A tryptophan, the only one at the site, sat on a helix near an exposed strand of the target, the L-amino acid N-acetyltransferase AaaT from Escherichia coli. Against this surface lay an 86-residue minibinder. All structures were modelled, and computation rather than measurement decided whether each substitution strengthened, weakened or maintained binding.

Target sequence: MSEIVIRHAETRDYEAIRQIHAQPEVYCNTLQVPHPSDHMWQERLADRPGIKQLVACIDGDVVGHLTIDVQQRPRRSHVADFGICVDSRWKNRGVASALMREMIEMCDNWLRVDRIELTVFVDNAPAIKVYKKYGFEIEGTGKKYALRNGEYVDAYYMARVK

Starting binder sequence: SRLLYYIVVQQPGDRMLRFVFEFPGDVSEEERREIEERIRELVREIRKARGNPAKLEEAERLNEEYRRQGISSDEILARLRAFLAS

Modelled complex:
């Protein structure tokens, strides 16, 4: 088992994050298009209101990325969504679980977030199992939510309410 | 904003040990690299101590206690490395 270091993402991480998101096993389960640019990730790592980004590292290498997006409208400032990805070469090492735990800690105890939302493709059973383990429940289904490899895929809307 | 580093150590039975280190957010890039190197040094001592789960649990307890006492993370890293190496 590897020890996992979690820290805030920094602009220098853009290349490692880009490479994780460029993996077919990763982008097929997200809304990213293939072959994202360096410029796009450099911009996404800049400071933005309500955005917190974490990386997971093993032996100094970035192997996972999580973005928290806290809603900025006053009537929804208790709500965040997030995105998570793990380098496919490091699956089943506890990376996703470590990132999820630190996100929930930050949301619950520092960001005053009462509701965390996500969408997940309905056939991503491993991700759904992890989300249920951390208290997320399915609240609905989006039909033909996204195009993936020429075919539409449905998604679940899930949320954790504190 | 502060710099937070977490070391997560998987234990048998789905238990995780968690070490937390907090630094001022206005450090230079050189200071940040030095912090990360000291984090990696502690990770190496934790890895060496995997055969002694009780010692790792005590190290986690010491991290929590030192943080509550307001001891700086630089000093906590040094104390935990010395404890694990002893």

In the starting design, which served as the first lead, the binder's first strand paired with the target's strand: binder Tyr6 and Val8 made backbone hydrogen bonds to target Ile6 and Ile4, respectively. Binder Met16 and Arg18 met the target helix bearing Arg101 and Glu102. Along the binder's first helix, Arg32 formed a salt bridge with target Glu10, Glu36 with target Arg7 and Arg12, and Arg47 with target Glu3. Binder Arg50, in the following loop, also reached Glu3 and hydrogen-bonded to the backbone of target Met1.

## Trial 1: L4Q

L4Q was predicted to be tolerated. On the binder's first strand, Leu4 had only grazed target Ile6, Arg7 and His8. Glutamine's amide formed a hydrogen bond to His8, and binder Asp14 gained a salt bridge with target Lys133. Such polar contacts may barely repay the cost of displacing water. The starting design remained the current lead.

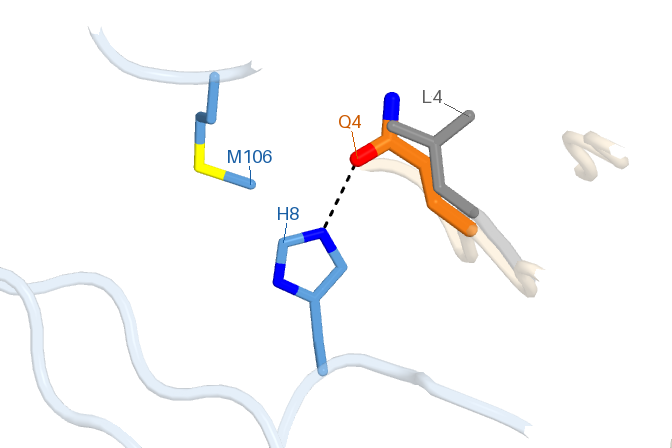
L4Q is shown with target His8 and Met106, with the old side chain gray, the new one orange and target residues blue. These views use one predicted model apiece and draw its polar contacts as dashes; some don't hold up in repeat predictions, and the text doesn't count them.

## Trial 2: V9P + I39L

V9P + I39L was expected to hurt binding severely. Binder Val9, on the first strand, had brushed target Glu3, while helical Ile39 had packed against target Val5. The variant could not be placed reliably on the target. Proline lacks a backbone NH and plausibly disrupted the strand, but neither substitution was tested alone. Both were discarded.

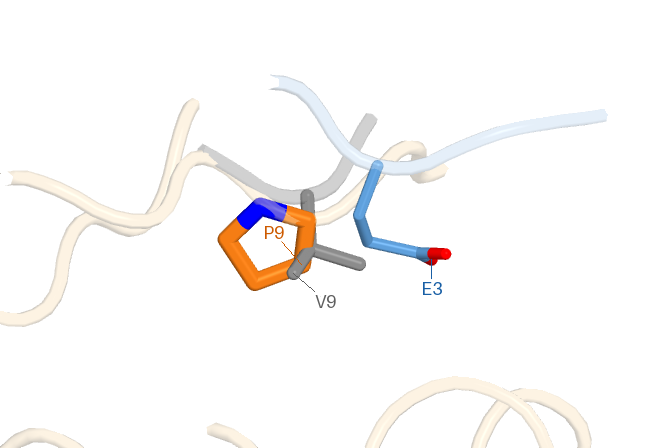
V9P is shown with target Glu3.

## Trial 3: D74E

D74E left predicted affinity essentially unchanged. Neither acidic side chain made lasting contact with the target from this position on the binder's third helix, so the extra methylene apparently mattered little. Asp74 stayed.

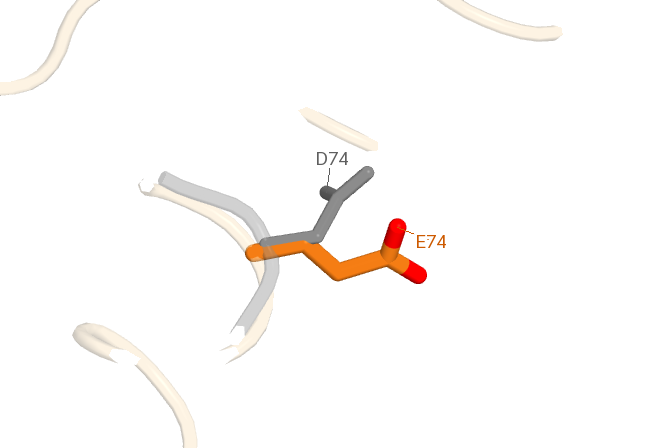
D74E is shown with no target residue close enough to draw.

## Trial 4: L4I + E34R

With L4I + E34R, the binder was about as likely to bind, by the model. Isoleucine skimmed target Ile6, Arg7 and His8 just as leucine had. The charge reversal at binder position 34, on the first helix, found no regular partner on the target. Neither substitution was kept.

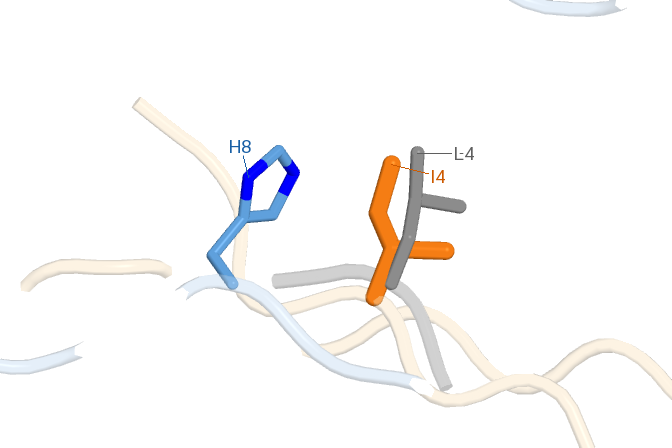
L4I is shown with target His8.

## Trial 5: E31D

E31D was expected neither to help nor to hurt. Position 31, on the binder's first helix, stayed out of the interface with either acid. Binder Arg50 gained packing against target Met1, without evident benefit, and the current lead stood.

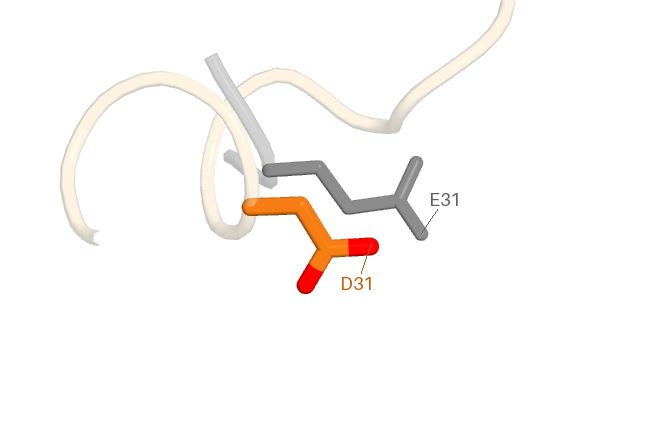
E31D is shown without target residues, none being near enough.

## Trial 6: Y5W

Predicted affinity decreased with Y5W. Tyr5, on the binder's first strand, had rested against target Arg7. Tryptophan kept that contact and added target Val5, while binder Leu3 reached target His8. However, binder Gln10 lost its packing against target Met1. The larger ring may have favored one end of the strand at the other's expense, and it was not retained.

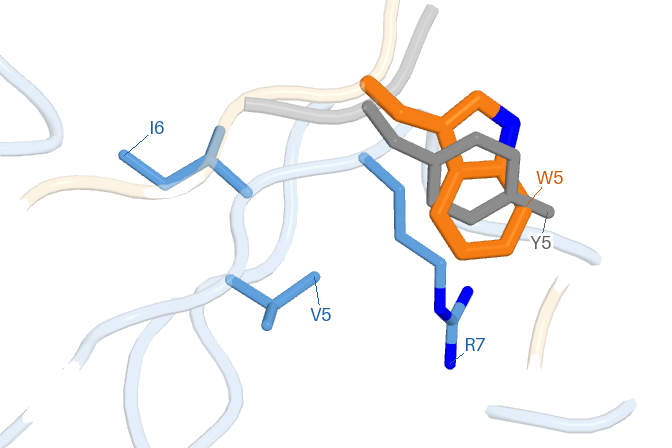
Y5W is shown with target Val5, Ile6 and Arg7.

## Trial 7: M16E

M16E was predicted to preserve binding. From a binder loop, Met16 had packed against target Ser97 and Arg101, and glutamate replaced this packing with a salt bridge to Arg101. Binder Arg50 also settled against target Met1, and binder Arg32 moved away from the like charge of target Arg12. The exchange appeared roughly even, reasonable for an arginine partner that offers both a hydrocarbon stem and a charged tip. Met16 remained.

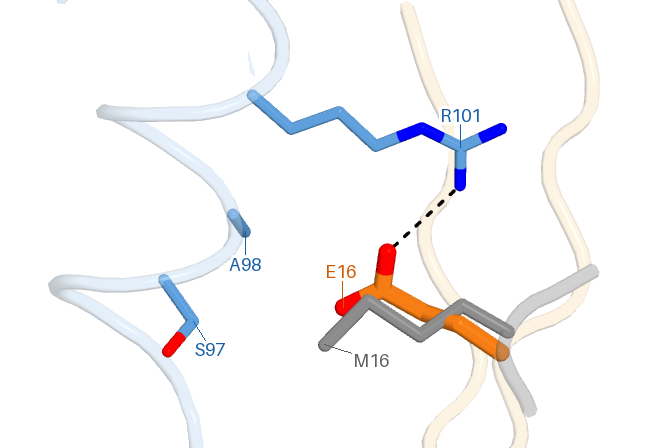
M16E is shown with target Ser97, Ala98 and Arg101.

## Trial 8: Q11F + G25A

Q11F + G25A was predicted to improve binding. Neither binder loop position had held a persistent target contact. Ala25 still had none, but Phe11 packed against target Met1, whose flexible, sulfur-containing side chain suits an aromatic ring. Binder Val9 joined it there, while binder Gln10 traded its Met1 contact for a backbone hydrogen bond to target Ser2. Binder Asp14 gained a salt bridge to target Lys133, and binder Arg50 lost its bridge to target Glu3.

Better enclosure of Met1 and longer strand pairing offered a plausible explanation, although the two substitutions were never separated. The pair became part of the current lead.

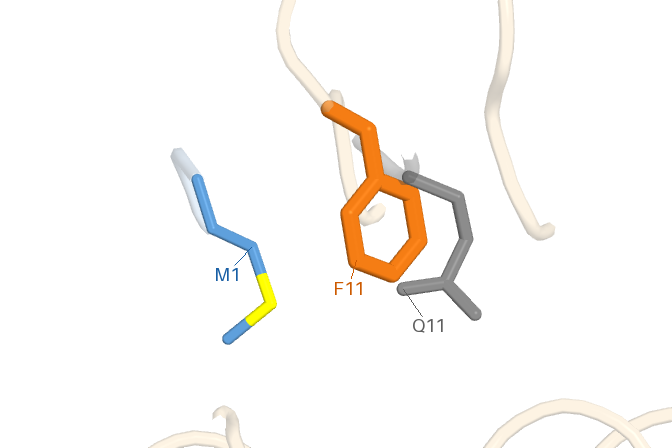
Q11F is shown with target Met1.

## Trial 9: R50M

R50M was predicted to be highly damaging. In the current lead, the loop residue Arg50 packed against target Met1. Methionine touched both Met1 and target Glu3, and binder Arg18 gained packing against target Arg101, but binder Val9 and Leu56 lost their hold on Met1. The cluster around the target's N-terminus had apparently loosened, and removing a positive charge near Glu3 may have added to the cost. Arg50 was kept.

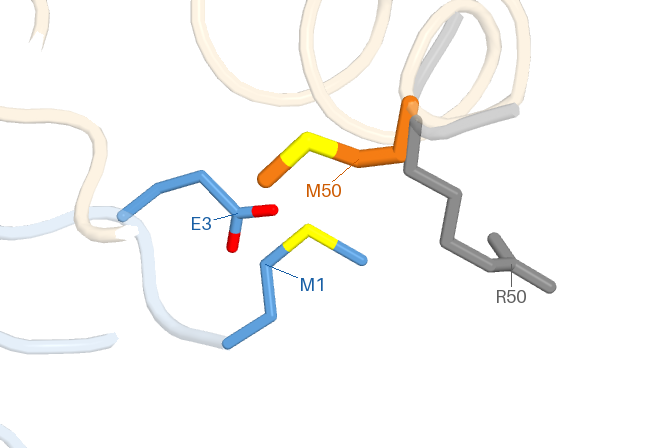
R50M is shown with target Met1 and Glu3.

## Trial 10: L4Q

Introduced into the current lead, L4Q made no appreciable difference to predicted affinity. This time glutamine formed no hydrogen bond to target His8 and, like leucine, only lightly touched that residue, Ile6 and Arg7. This strand position seemed peripheral, and Leu4 stayed.

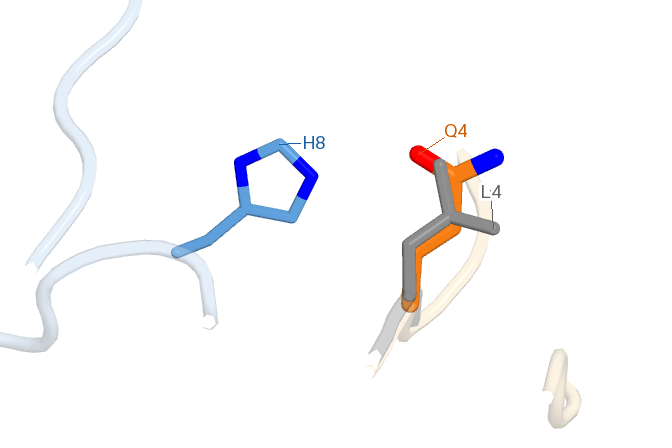
L4Q is shown with target His8.

## Trial 11: I7F

I7F made the design less likely to bind, by the model. Ile7, on the binder's first strand, had made glancing contact with target Ile4 and Val5; phenylalanine grazed only Ile4. Binder Arg18 gained packing against target Arg101, but the strand suffered: Val8 left target Ala98, Val9 left target Met1, and Gln10 lost its backbone bond to target Ser2. The ring probably fitted poorly where a compact, strand-favoring side chain had sat, and it was dropped.

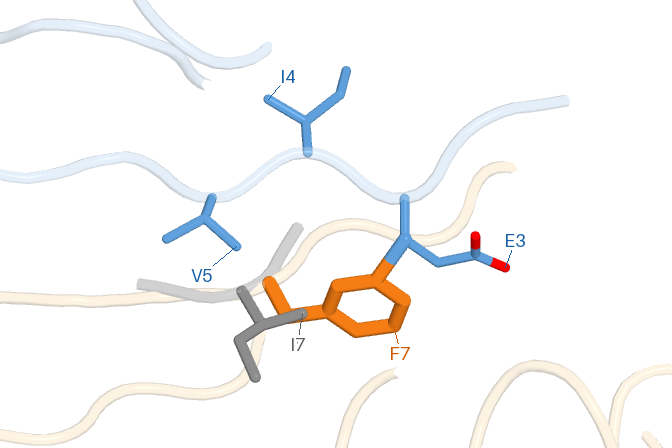
I7F is shown with target Glu3, Ile4 and Val5.

## Trial 12: Q10S

Predicted affinity increased with Q10S. Near the end of the binder's first strand, serine preserved the backbone hydrogen bond to target Ser2 but gave up glutamine's packing against target Gly94. Binder Met16 gained contact with target Ala98. A smaller side chain may have let the binder settle against the helix while leaving the strand paired. Ser10 entered the current lead.

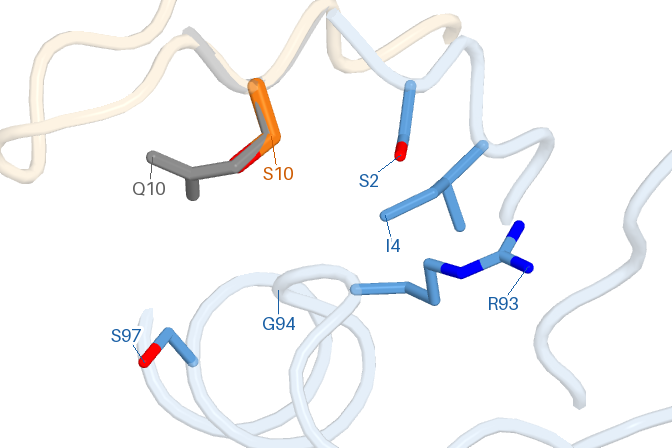
Q10S is shown with target Ser2, Ile4, Arg93, Gly94 and Ser97.

## Trial 13: S10P

S10P was predicted to impair binding. The backbone bond from binder position 10 to target Ser2 disappeared, and proline merely brushed target Met1, Ser2 and Arg93. Binder Met16 reached target Gly94, but binder Val9, Phe11 and Arg50 all lost their packing against Met1. Small size evidently was not enough; the position probably also needed a backbone able to pair. Ser10 was retained.

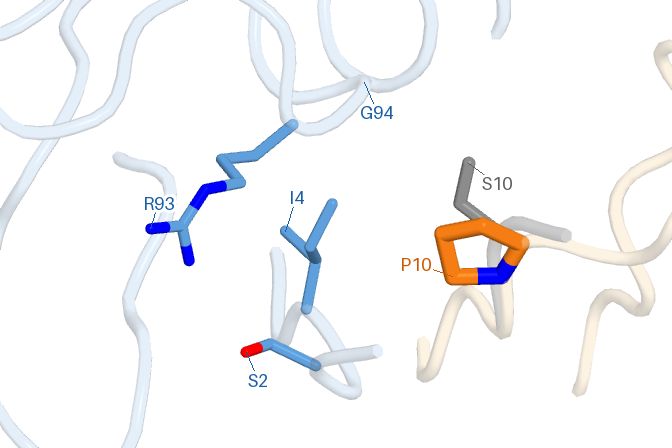
S10P is shown with target Ser2, Ile4, Arg93 and Gly94.

## Trial 14: I7Y

I7Y was expected to hurt binding. Whereas binder Ile7 had scarcely touched the target, tyrosine packed against target Ile6 and Glu102 as the binder shifted. The strand slipped by one residue: Tyr7 took over the backbone bond to Ile6 from binder Tyr6, which replaced binder Tyr5 against target Arg7. Binder Val9 now paired with target Ile4 and packed against Ala98. These contacts did not clearly explain the loss, though both aromatic replacements at position 7 had fared poorly. Ile7 stayed.

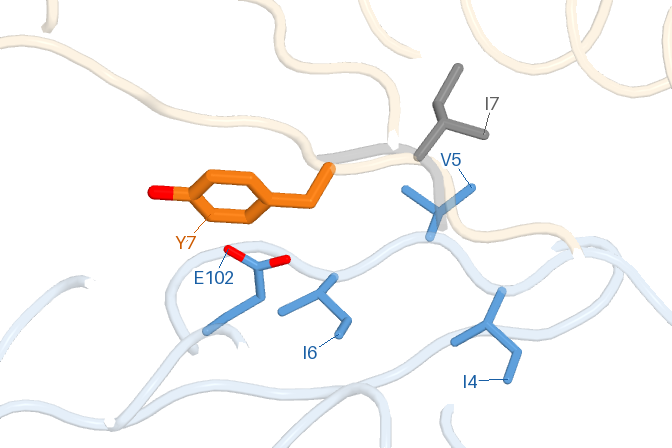
I7Y is shown with target Ile4, Val5, Ile6 and Glu102.

## Trial 15: Y5R

Y5R was predicted to be advantageous. Tyr5 had packed against target Arg7; arginine instead formed a salt bridge with target Glu102, and the binder shifted along the strand. Binder Tyr6 left target Ile6 and Glu102 for Arg7, while binder Ile7 took up the backbone bond and packing with Ile6.

Because I7Y had produced a similar slip with the opposite outcome, the new register alone was unlikely to explain the gain. More probably it worked here because arginine complemented the acidic helix face while isoleucine fitted against Ile6. The variant became the current lead.

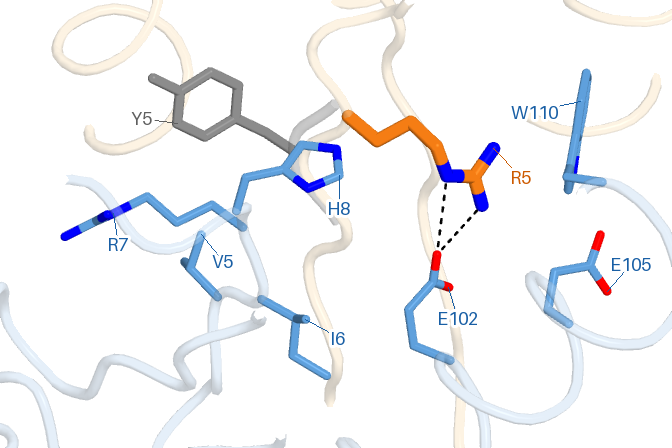
Y5R is shown with target Val5, Ile6, Arg7, His8, Glu102, Glu105 and Trp110.

## Trial 16: R2N + R47A

R2N + R47A was predicted to be tolerated. The binder's loop residue Arg2 had packed against target His8, a contact asparagine did not maintain. Helical Arg47 had formed a salt bridge with target Glu3, which alanine hardly reached. Both contacts seemed dispensable, perhaps because binder Arg50 remained available to Glu3. The substitutions were not carried forward.

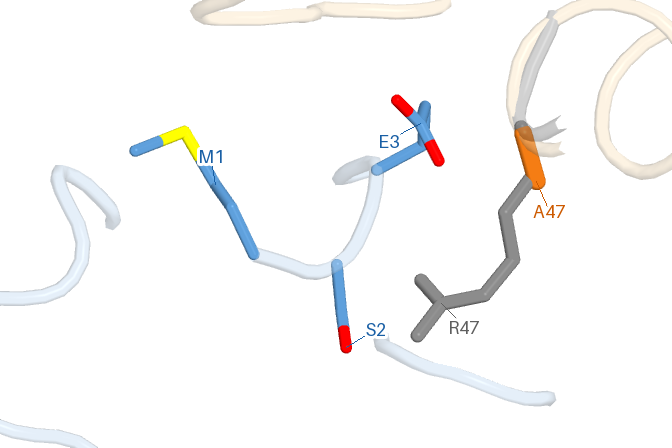
R47A is shown with target Met1, Ser2 and Glu3.

## What the target wanted from a binder

The best design combined Y5R + Q10S + Q11F + G25A. It was predicted to bind far better than the starting design, with a confidently modelled interface.

Final binder sequence: SRLLRYIVVSFPGDRMLRFVFEFPADVSEEERREIEERIRELVREIRKARGNPAKLEEAERLNEEYRRQGISSDEILARLRAFLAS

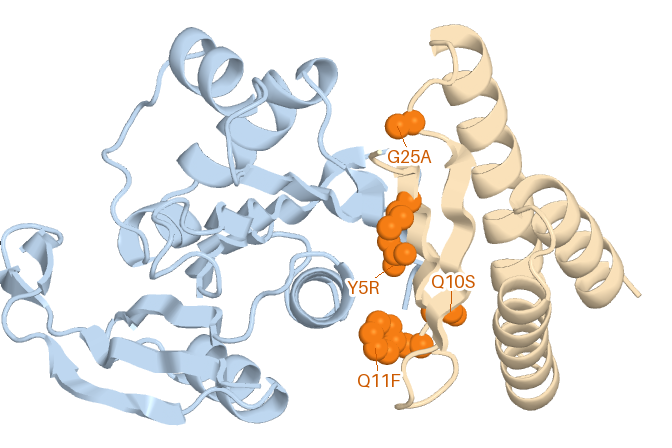
The whole final complex is shown with the target pale blue, the binder pale orange and side chains that differ from the start as orange spheres.

The predictions favored a paired strand with compact hydrophobic side chains: binder Ile7 bonded to and packed against target Ile6, while binder Val9 paired with target Ile4 and covered Ala98. Beside these, they favored arginine at binder position 5, facing target Glu102, and serine at position 10, which in the final model hydrogen-bonded to target Glu3. Target Met1 was held by binder Phe11, introduced together with Ala25, and by Arg50, which also formed a salt bridge with Glu3.

Further support came from binder Arg18, Arg32 and Glu36, paired respectively with target Glu102, Glu10 and Arg12, although none was varied. Binder position 16 accepted either methionine or glutamate opposite target Arg101, and positions 2, 4 and 47 appeared forgiving. The predictions disfavored proline in the pairing strand, aromatic rings at position 7, tryptophan at position 5 and methionine in place of Arg50. Across these trials, a recurring sign of predicted damage was lost packing around target Met1.